# Fitting a nanobody to an ArsR family regulator

Let's begin with an arginine. It sits on a strand of our target, an ArsR family DNA-binding transcriptional regulator from Pseudonocardia, and the side chains of a nanobody gather around it. Every structure and binding effect we discuss is inferred by computation, and none is measured.

Here is the target: MSHPRQVVGWAAWFAVLGDPSRLMLLVLIARDGPISVSDLAAASGLKATTVSHSLRLLRVHDMVRTARDGHTVLYRSAPHPVTDLLDRVLTPAGPAHEDAAPR

And here is the starting nanobody, our binder: QVQLVESGGGLVQAGGSLRLSCAASGFTGYLPRVYWYRQAPGKEREWVAAIRSRTGITRYADSVKGRFTISRDNAKNTVYLQMNSLKPEDTAVYYCNVDELGVDLTSNEYWGQGTQVTVSA

Here is the predicted structure of the unmutated complex.
């Protein structure tokens, strides 16, 4: 029974993303981050309280982290297997770039 | 062996320009995002600019929008920060920061040593 712990880990991460609001926010952060709660609310159409609650959960799972611009708190993608997967799926390179980003 | 080397800092008068470079070497994994941060003495480090490796999409902190431009040269594995219309409040140590996702899906974060930018009135 090889790698059962890896399967449980990925299943937990996908369960976090099984919510359309959380998935949409993570996609928007991956695309447009660092970005504020108010801008996420505007872009997603979600209420600011829903955005804040979803961000708390994503942060607990290390999928996002904060950045600062003066007094404003922004959200950016954290280095995480799920955020990398989303990056690869949502922004595919053309045929000339398909195996990796430039090094 | 992993290195991030910032360069291009210096002393410049207000209204002037500088171009910072961040050269990345020794990485074997994918570098999806590159960031510039800065930290002035006695203040918290703050984000300045970001670029997505695959798309080239750029983002900027409000304090630098219209004045700073992040770009990359994929052939040289180097990211730049062009800083125009510099103000004394831009005085800080500037750091580049990269996320790395290794082939084993280990996620890592790396920082350079920083380069000093000083803008005199």
């Amino acid at each position: 029974m090889s790698h059962p712990r890896q399967v449980v880990g990925w299943a937990a991460w996908f369960a976090v993303l099984g919510d359309p609001s959380r998935l949409m926010l993570l996609v928007l952060i991956a695309r447009d981050g660092p970005i504020s709660v108010s801008d996420l609310a505007a872009a997603s159409g979600l209420k600011a309280t829903t955005v804040s609650h979803s961000l708390r959960l994503l942060r607990v799972h290390d999928m996002v982290r904060t950045a600062r611009d003066g007094h404003t708190v922004l959200y950016r993608s954290a280095p995480h297997p799920v955020t990398d997967l989303l990056d690869r799926v949502l922004t595919p390179a053309g045929p000339a770039h398909e195996d990796a980003a430039p090094r | 062996q992993v290195q991030l080397v910032e360069s291009g800092g210096g002393l410049v008068q207000a209204g002037g320009s500088l171009r910072l470079s961040c050269a990345a070497s020794g990485f074997t994994g994918y570098l999806p995002r590159v960031y510039w941060y800065r930290q002035a003495p006695g203040k918290e480090r703050e984000w300045v600019a970001a670029i997505r490796s695959r798309t080239g999409i750029t983002r900027y902190a409000d304090s630098v929008k219209g004045r700073f431009t992040i770009s990359r040269d994929n052939a040289k594995n180097t990211v730049y920060l062009q800083m125009n219309s510099l103000k004394p409040e831009d005085t800080a140590v500037y750091y580049c920061n990269v996320d790395e996702l290794g082939v084993d899906l280990t996620s890592n974060e790396y920082w350079g040593q920083g380069t000093q930018v000083t803008v005199s009135a």

We number each chain sequentially, without an antibody scheme, which makes that arginine Arg76. The binder's Tyr35, Tyr37 and Asn97 hydrogen-bond to it, and its Asp99 adds a salt bridge. Nearby, the binder's framework meets target residues Arg68 to Gly70, its CDR2 loop meets the stretch from Ala30 to Pro34, and CDR1 and CDR3 reach the target helix carrying Asp84 and Asp87.

## 1. I57R

Our first mutant changes the binder's Ile57, a CDR2 residue with no lasting contact with the target. If the binder is given I57R, it is predicted to bind the target better. Arg57 lies against the target's Arg31, hydrogen-bonds to that residue's backbone and forms a salt bridge with Asp32 next door. A long, positive side chain apparently reaches polar partners that isoleucine cannot use. We carry I57R forward.

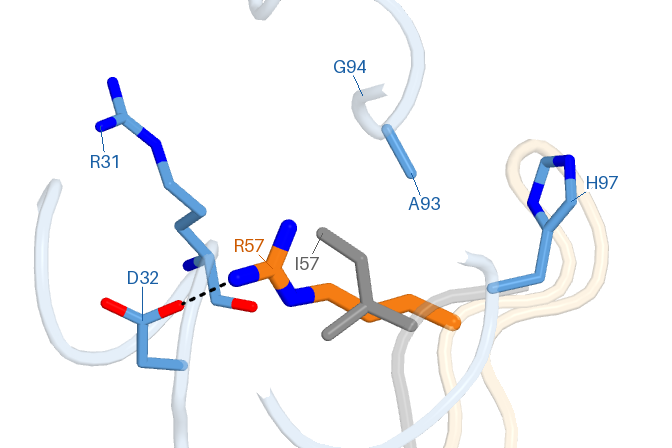
I57R, with the old side chain in gray, the new one in orange, and target residues including Arg31 and Asp32 in blue. Throughout, dashed lines are the polar contacts of just the one model drawn; the description keeps to bonds found in a majority of the models.

## 2. D99L

In CDR3, Asp99 pairs with the target's Arg76 and rests against its Pro79. Probably, the prediction says, D99L leaves the binder binding the target less tightly than the best design so far. Leucine keeps the proline contact but loses the salt bridge, and the binder's Arg57 loses its backbone hydrogen bond. The likely cost is taking a negative partner away from Arg76, so Asp99 stays.

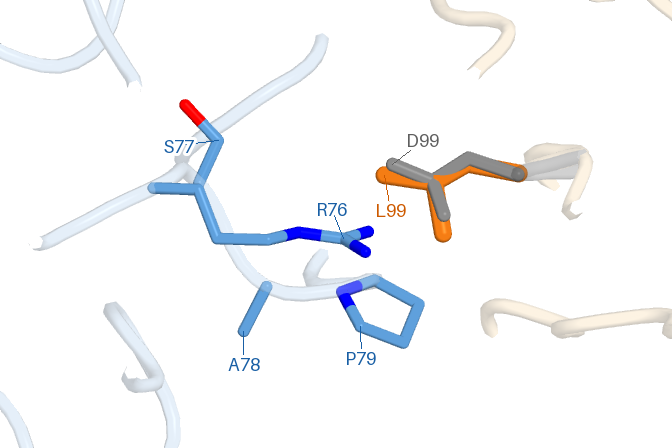
D99L beside the target's Arg76, Ser77, Ala78 and Pro79.

## 3. D104G

Further along CDR3, Asp104 only grazes the target's Gln6. With D104G, predicted affinity roughly holds. Glycine just brushes the target's Pro81, so neither residue seems to contribute much to the interface. We keep the aspartate.

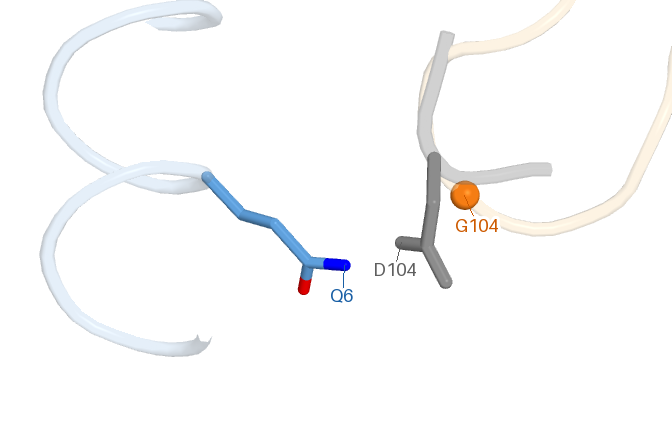
D104G with the target's Gln6.

## 4. N97D

Now back to the target's Arg76, which hydrogen-bonds to Asn97 of CDR3. If the binder is given N97D, it is expected to bind the target worse. Yet Asp97 does form a salt bridge with Arg76. Elsewhere, the binder's Leu101 comes off the target's Asp84, and its Arg54 approaches the like-charged target residue Arg88. With the binder's Asp99 already serving Arg76, another carboxylate may not repay the cost of shedding its water. Asn97 stays.

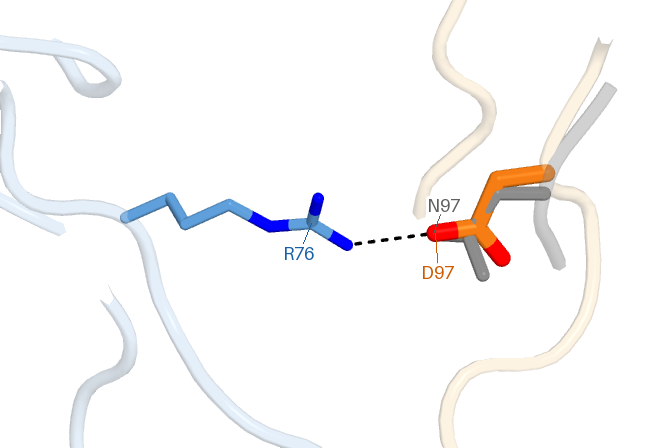
N97D next to the target's Arg76.

## 5. L101F

Leu101, in CDR3, leans on the target's Asp84. Probably, L101F leaves the modelled binder holding the target about as tightly as before. The ring reaches the target's Pro81 as well as Asp84, while the binder's Arg33 comes close to the positive charge of target Arg76. These changes may offset each other, or simply matter little. We stay with leucine.

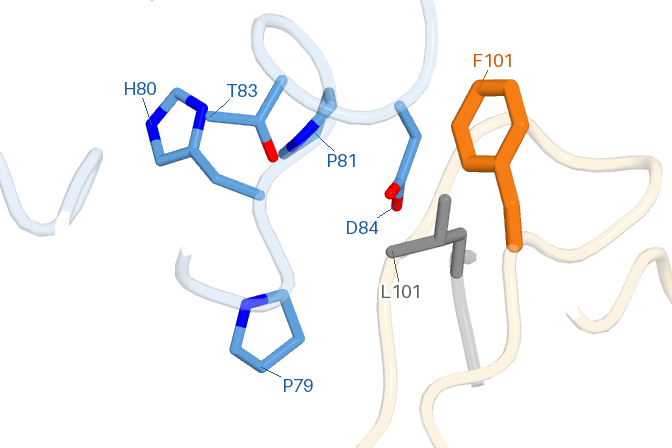
L101F among the target's Pro79, His80, Pro81, Thr83 and Asp84.

## 6. L101M

What about a flexible methionine in place of that same leucine against the target's Asp84? After L101M, computed affinity is about the same. Methionine preserves the contact, which suggests that this position accepts sizeable hydrophobic side chains of quite different shapes. Again we keep Leu101.

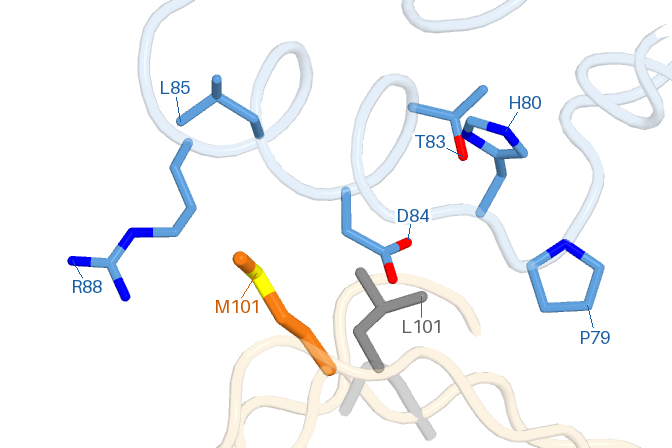
L101M with target residues including His80, Asp84 and Arg88.

## 7. R33V/Y35F/R54Y

This mutant combines three replacements. In CDR1, Arg33 touches the target's Ser77, and Tyr35 lies against its Pro34 and Arg76. In CDR2, Arg54 skims the target's Asp87 and Arg88. If the binder is given R33V/Y35F/R54Y, it is predicted to bind far worse. No reliable arrangement of the complex emerges, so we have no new contacts to read. Removing two positive charges and a hydroxyl could matter, but we cannot blame any one replacement, and we keep none.

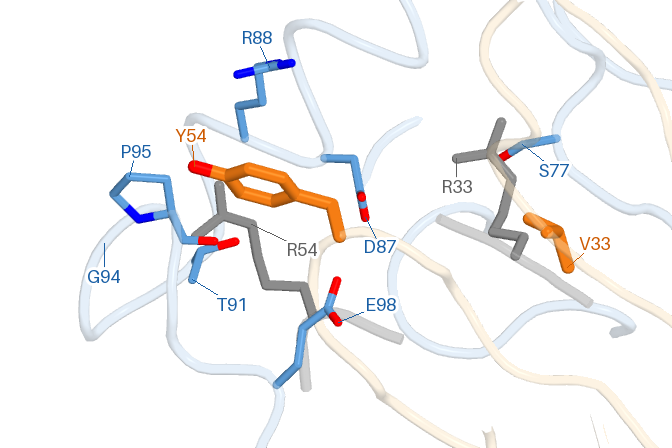
R54Y and R33V, with target residues including Ser77, Asp87 and Arg88.

## 8. A50G

Ala50, in CDR2, makes only glancing contact with the target's Pro34. Probably, A50G leaves the binder with a weaker predicted hold on the target. Glycine has no stable contact there. The methyl group may fill a small space or steady the binder's backbone, though so faint a contact hardly explains the result. Ala50 stays.

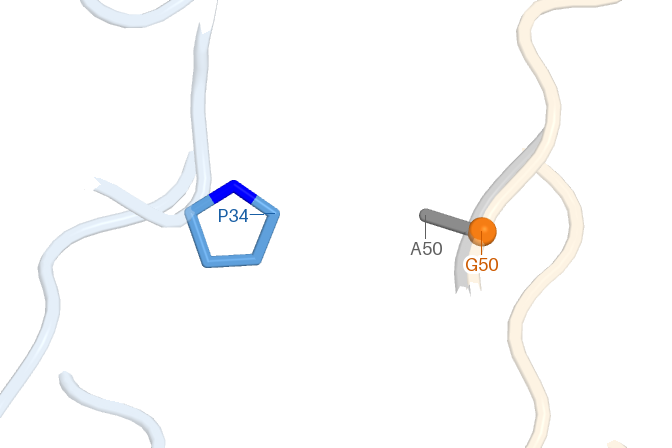
A50G near the target's Pro34.

## 9. Y35W

Here we enlarge Tyr35, the CDR1 ring that lies against the target's Pro34 and Arg76. As a result of Y35W, predicted affinity decreases sharply. Tryptophan touches those same residues, and the binder's Arg54 moves near the target's Arg88, so contacts alone say little about a loss this large. Perhaps the bulkier ring fits poorly, and it lacks the hydroxyl that tyrosine can offer Arg76. We keep tyrosine.

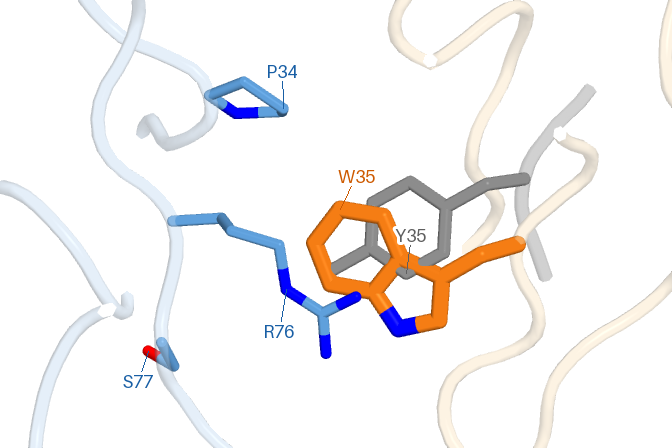
Y35W with the target's Pro34, Arg76 and Ser77.

## 10. N108V

Asn108, in CDR3, lightly brushes the target's Pro79. If the binder is given N108V, we expect it to bind the target worse. Valine makes no persistent contact, but other binder residues adjust: Leu101 moves from the target's Asp84 to its His80, Asp99 gains a salt bridge with target Arg65, and Arg54 nears target Arg88. A branched side chain may be reshaping the loop, making the effect indirect. Asn108 stays.

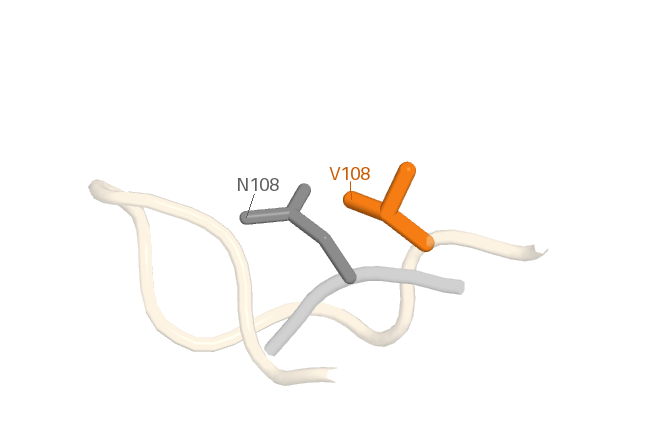
N108V, with no target residue near enough to be drawn.

## 11. P32L

In CDR1, Pro32 scarcely reaches the target's Asp87. Probably, by the prediction, P32L leaves the binder binding the target more tightly. Leu32 settles against Asp84 and Arg88 on the target's helix. Meanwhile, the binder's Arg52 trades its salt bridge with target Asp87 for hydrogen bonds to the target backbone at Ile29 and Gly33.

The binder also gives up Leu101's contact with Asp84 and Arg57's backbone hydrogen bond. Better packing on the helix, perhaps helped by a loop freed from proline's constraint, seems to outweigh those losses. The best design so far now carries P32L/I57R.

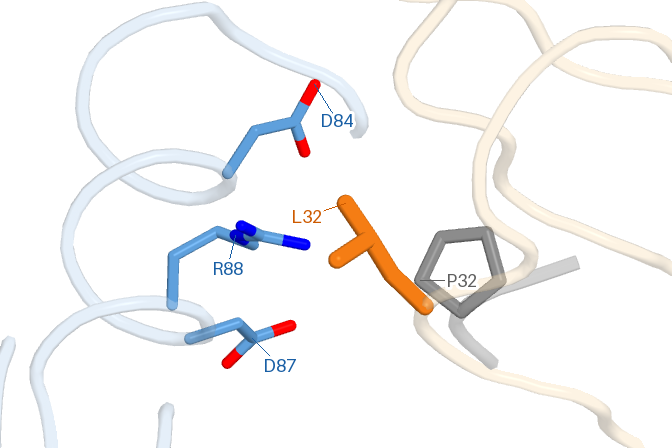
P32L beside the target's Asp84, Asp87 and Arg88.

## 12. D99L

We meet D99L again, now alongside Leu32. Before the replacement, the binder's Asp99 still pairs with the target's Arg76 and touches its Pro79. As a result of D99L, modelled affinity decreases steeply. Leucine lies against the target's Ser77 and Pro79, the salt bridge is gone, and the binder shifts on the target. Losses in two backgrounds strengthen the inference that Arg76 needs a negative partner at this position. We retain Asp99.

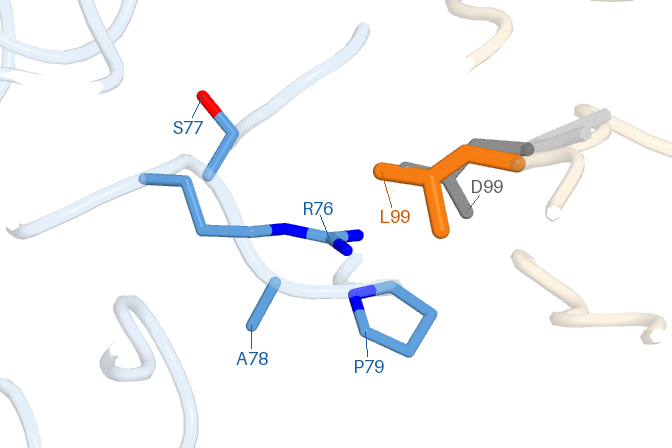
D99L with the target stretch from Arg76 to Pro79.

## 13. T55S/V103P/S107G

Thr55, in CDR2, rests on the target's Pro92. In CDR3, Val103 has no regular partner, while Ser107 lies against the target's Pro79 and His80 and hydrogen-bonds to its Asp84. If the binder is given T55S/V103P/S107G, it is predicted to bind the target better.

Notice how little the new residues touch: Ser55 grazes Pro92, Gly107 grazes Pro79, and Pro103 has no steady contact. But the binder repositions. Its Leu32 now meets target Pro79, its Arg33 hydrogen-bonds to target Thr83, and its Tyr37 meets target Ala67. Arg33 also moves away from the target's Arg76, though it loses a salt bridge with Asp84. The gain may come from this new seating, and we cannot credit a single replacement. All three join the best design so far.

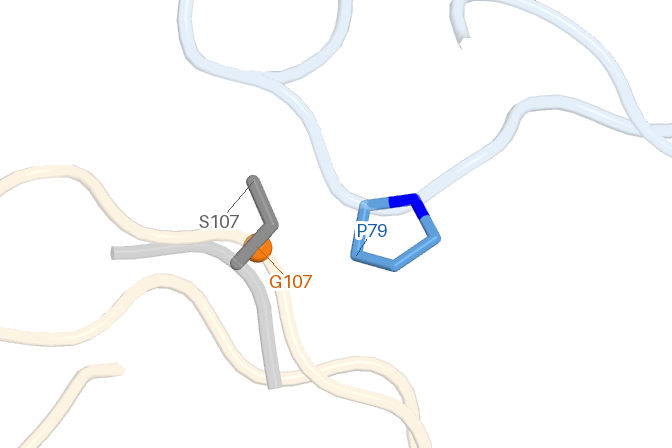
S107G near the target's Pro79, with the previous binder laid onto the new pose.

## 14. R33N

The binder's Arg33, in CDR1, now touches the target's Ser77, hydrogen-bonds to its Thr83 and the backbone of its Ala78, and pairs with its Asp87. Probably, R33N leaves the modelled binder binding less tightly. Asparagine merely brushes Ser77, and the binder's Arg54 takes up a salt bridge with Asp87. A short, neutral side chain presumably cannot span the partners that arginine links. Arg33 stays.

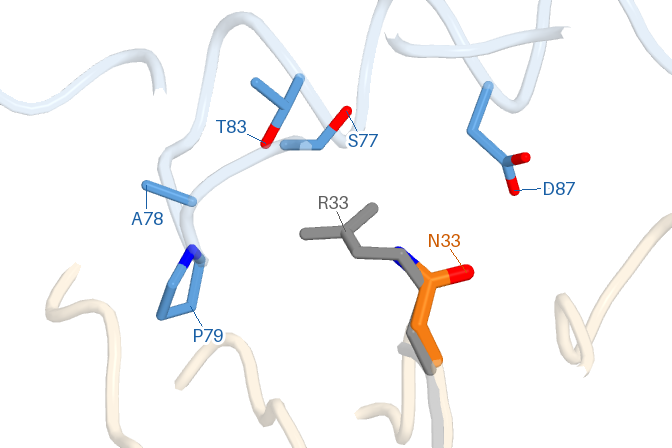
R33N with target residues including Ser77, Ala78, Thr83 and Asp87.

## 15. R52K

Arg52, in CDR2, hydrogen-bonds to the target backbone at Ile29, Ala30 and Gly33. Following R52K, predicted affinity more or less holds. Lysine bonds to the target backbone at Ala30, Arg31 and Gly33, although the binder's Arg59 loses its bond to target Pro34. Either long, positive donor seems to suit this cluster of carbonyls. We keep arginine.

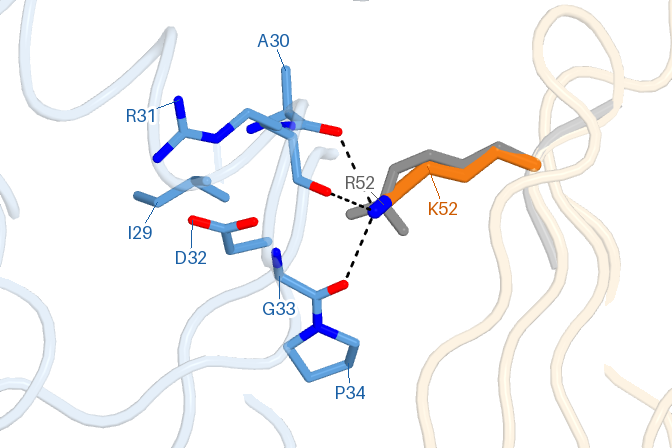
R52K beside the target stretch from Ile29 to Pro34.

## 16. R33Y/S55T/P103G

This mutant alters each CDR. The binder's Arg33 links the target's Ser77, Ala78, Thr83 and Asp87, its Ser55 just reaches target Pro92, and its Pro103 has no lasting contact. If the binder is given R33Y/S55T/P103G, it is expected to bind far worse. Tyr33 keeps only the Ser77 contact, Thr55 meets the target's Thr91, and Gly103 finds no steady partner. Losing arginine's polar bonds is a plausible cause, in line with R33N, but a more flexible CDR3 or the threonine could contribute. We take none of these forward.

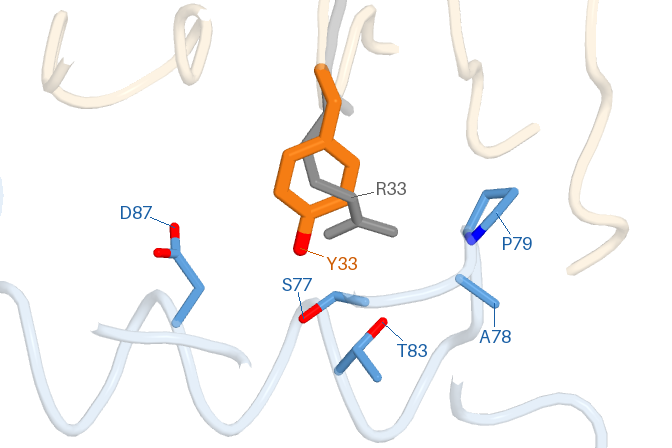
R33Y among the target's Ser77, Ala78, Pro79, Thr83 and Asp87.

## 17. G107D

Gly107, in CDR3, has only a faint contact with the target's Pro79. Probably, G107D leaves the binder binding far less tightly in the prediction. Aspartate lies against the target's Pro79, His80 and Pro81 and hydrogen-bonds to the His80 backbone, but it also brings negative charge close to the target's Asp84. On the binder, Leu32 loses target Pro79, Arg33 loses target Thr83, and Tyr37 loses target Ala67. Repulsion and added bulk likely undo the seating we saw in mutant 13, despite the extra local contact. Gly107 stays.

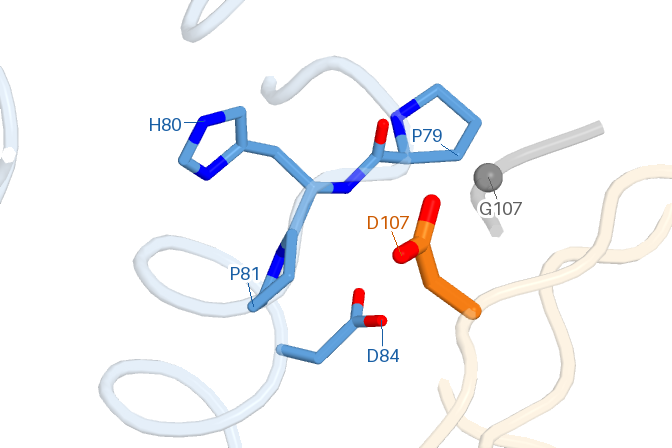
G107D with the target's Pro79, His80, Pro81 and Asp84.

## What this target wants

The best design overall carries P32L/T55S/I57R/V103P/S107G and is predicted to bind far better than the starting nanobody.

Here is its sequence: QVQLVESGGGLVQAGGSLRLSCAASGFTGYLLRVYWYRQAPGKEREWVAAIRSRSGRTRYADSVKGRFTISRDNAKNTVYLQMNSLKPEDTAVYYCNVDELGPDLTGNEYWGQGTQVTVSA

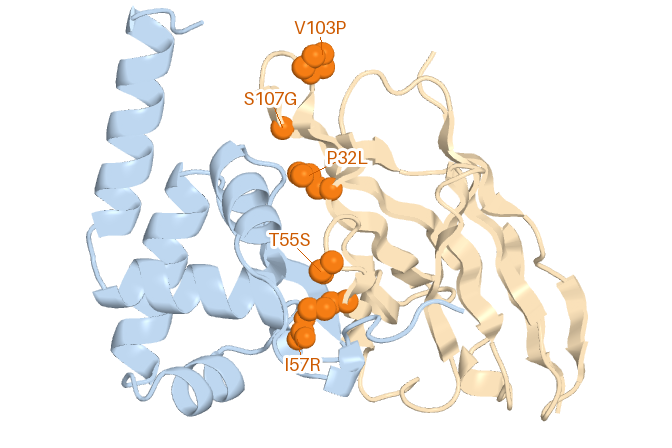
The whole final complex, with the target in pale blue, the binder in pale orange, and side chains that differ from the start as orange spheres.

So we return to the target's Arg76. Around it, the predictions favor a binder with a negative Asp99, a neutral Asn97 and tyrosine at position 35. The framework supports them with Tyr37, with Trp47 against the target's Pro34 and Leu74, and with Glu44 paired to its Arg68, though no mutant tests these positions.

Toward the target helix bearing Asp84 and Asp87, the predictions favor leucine at binder position 32 and a far-reaching arginine at 33, while leucine, phenylalanine or methionine will do at 101. Along the target backbone from Ile29 to Pro34, they favor long, positive donors: arginine at binder position 57, and arginine or lysine at 52. Glycine suits position 107, at least in the company of Ser55 and Pro103.

What they disfavor in the binder is leucine at 99, an added negative charge at 97 or 107, tryptophan at 35 and the loss of arginine at 33. Even the lightly engaged Ala50 and Asn108 fare better than glycine and valine in their places. When a replacement offers you a new contact, then, check what the rest of the interface gives up for it.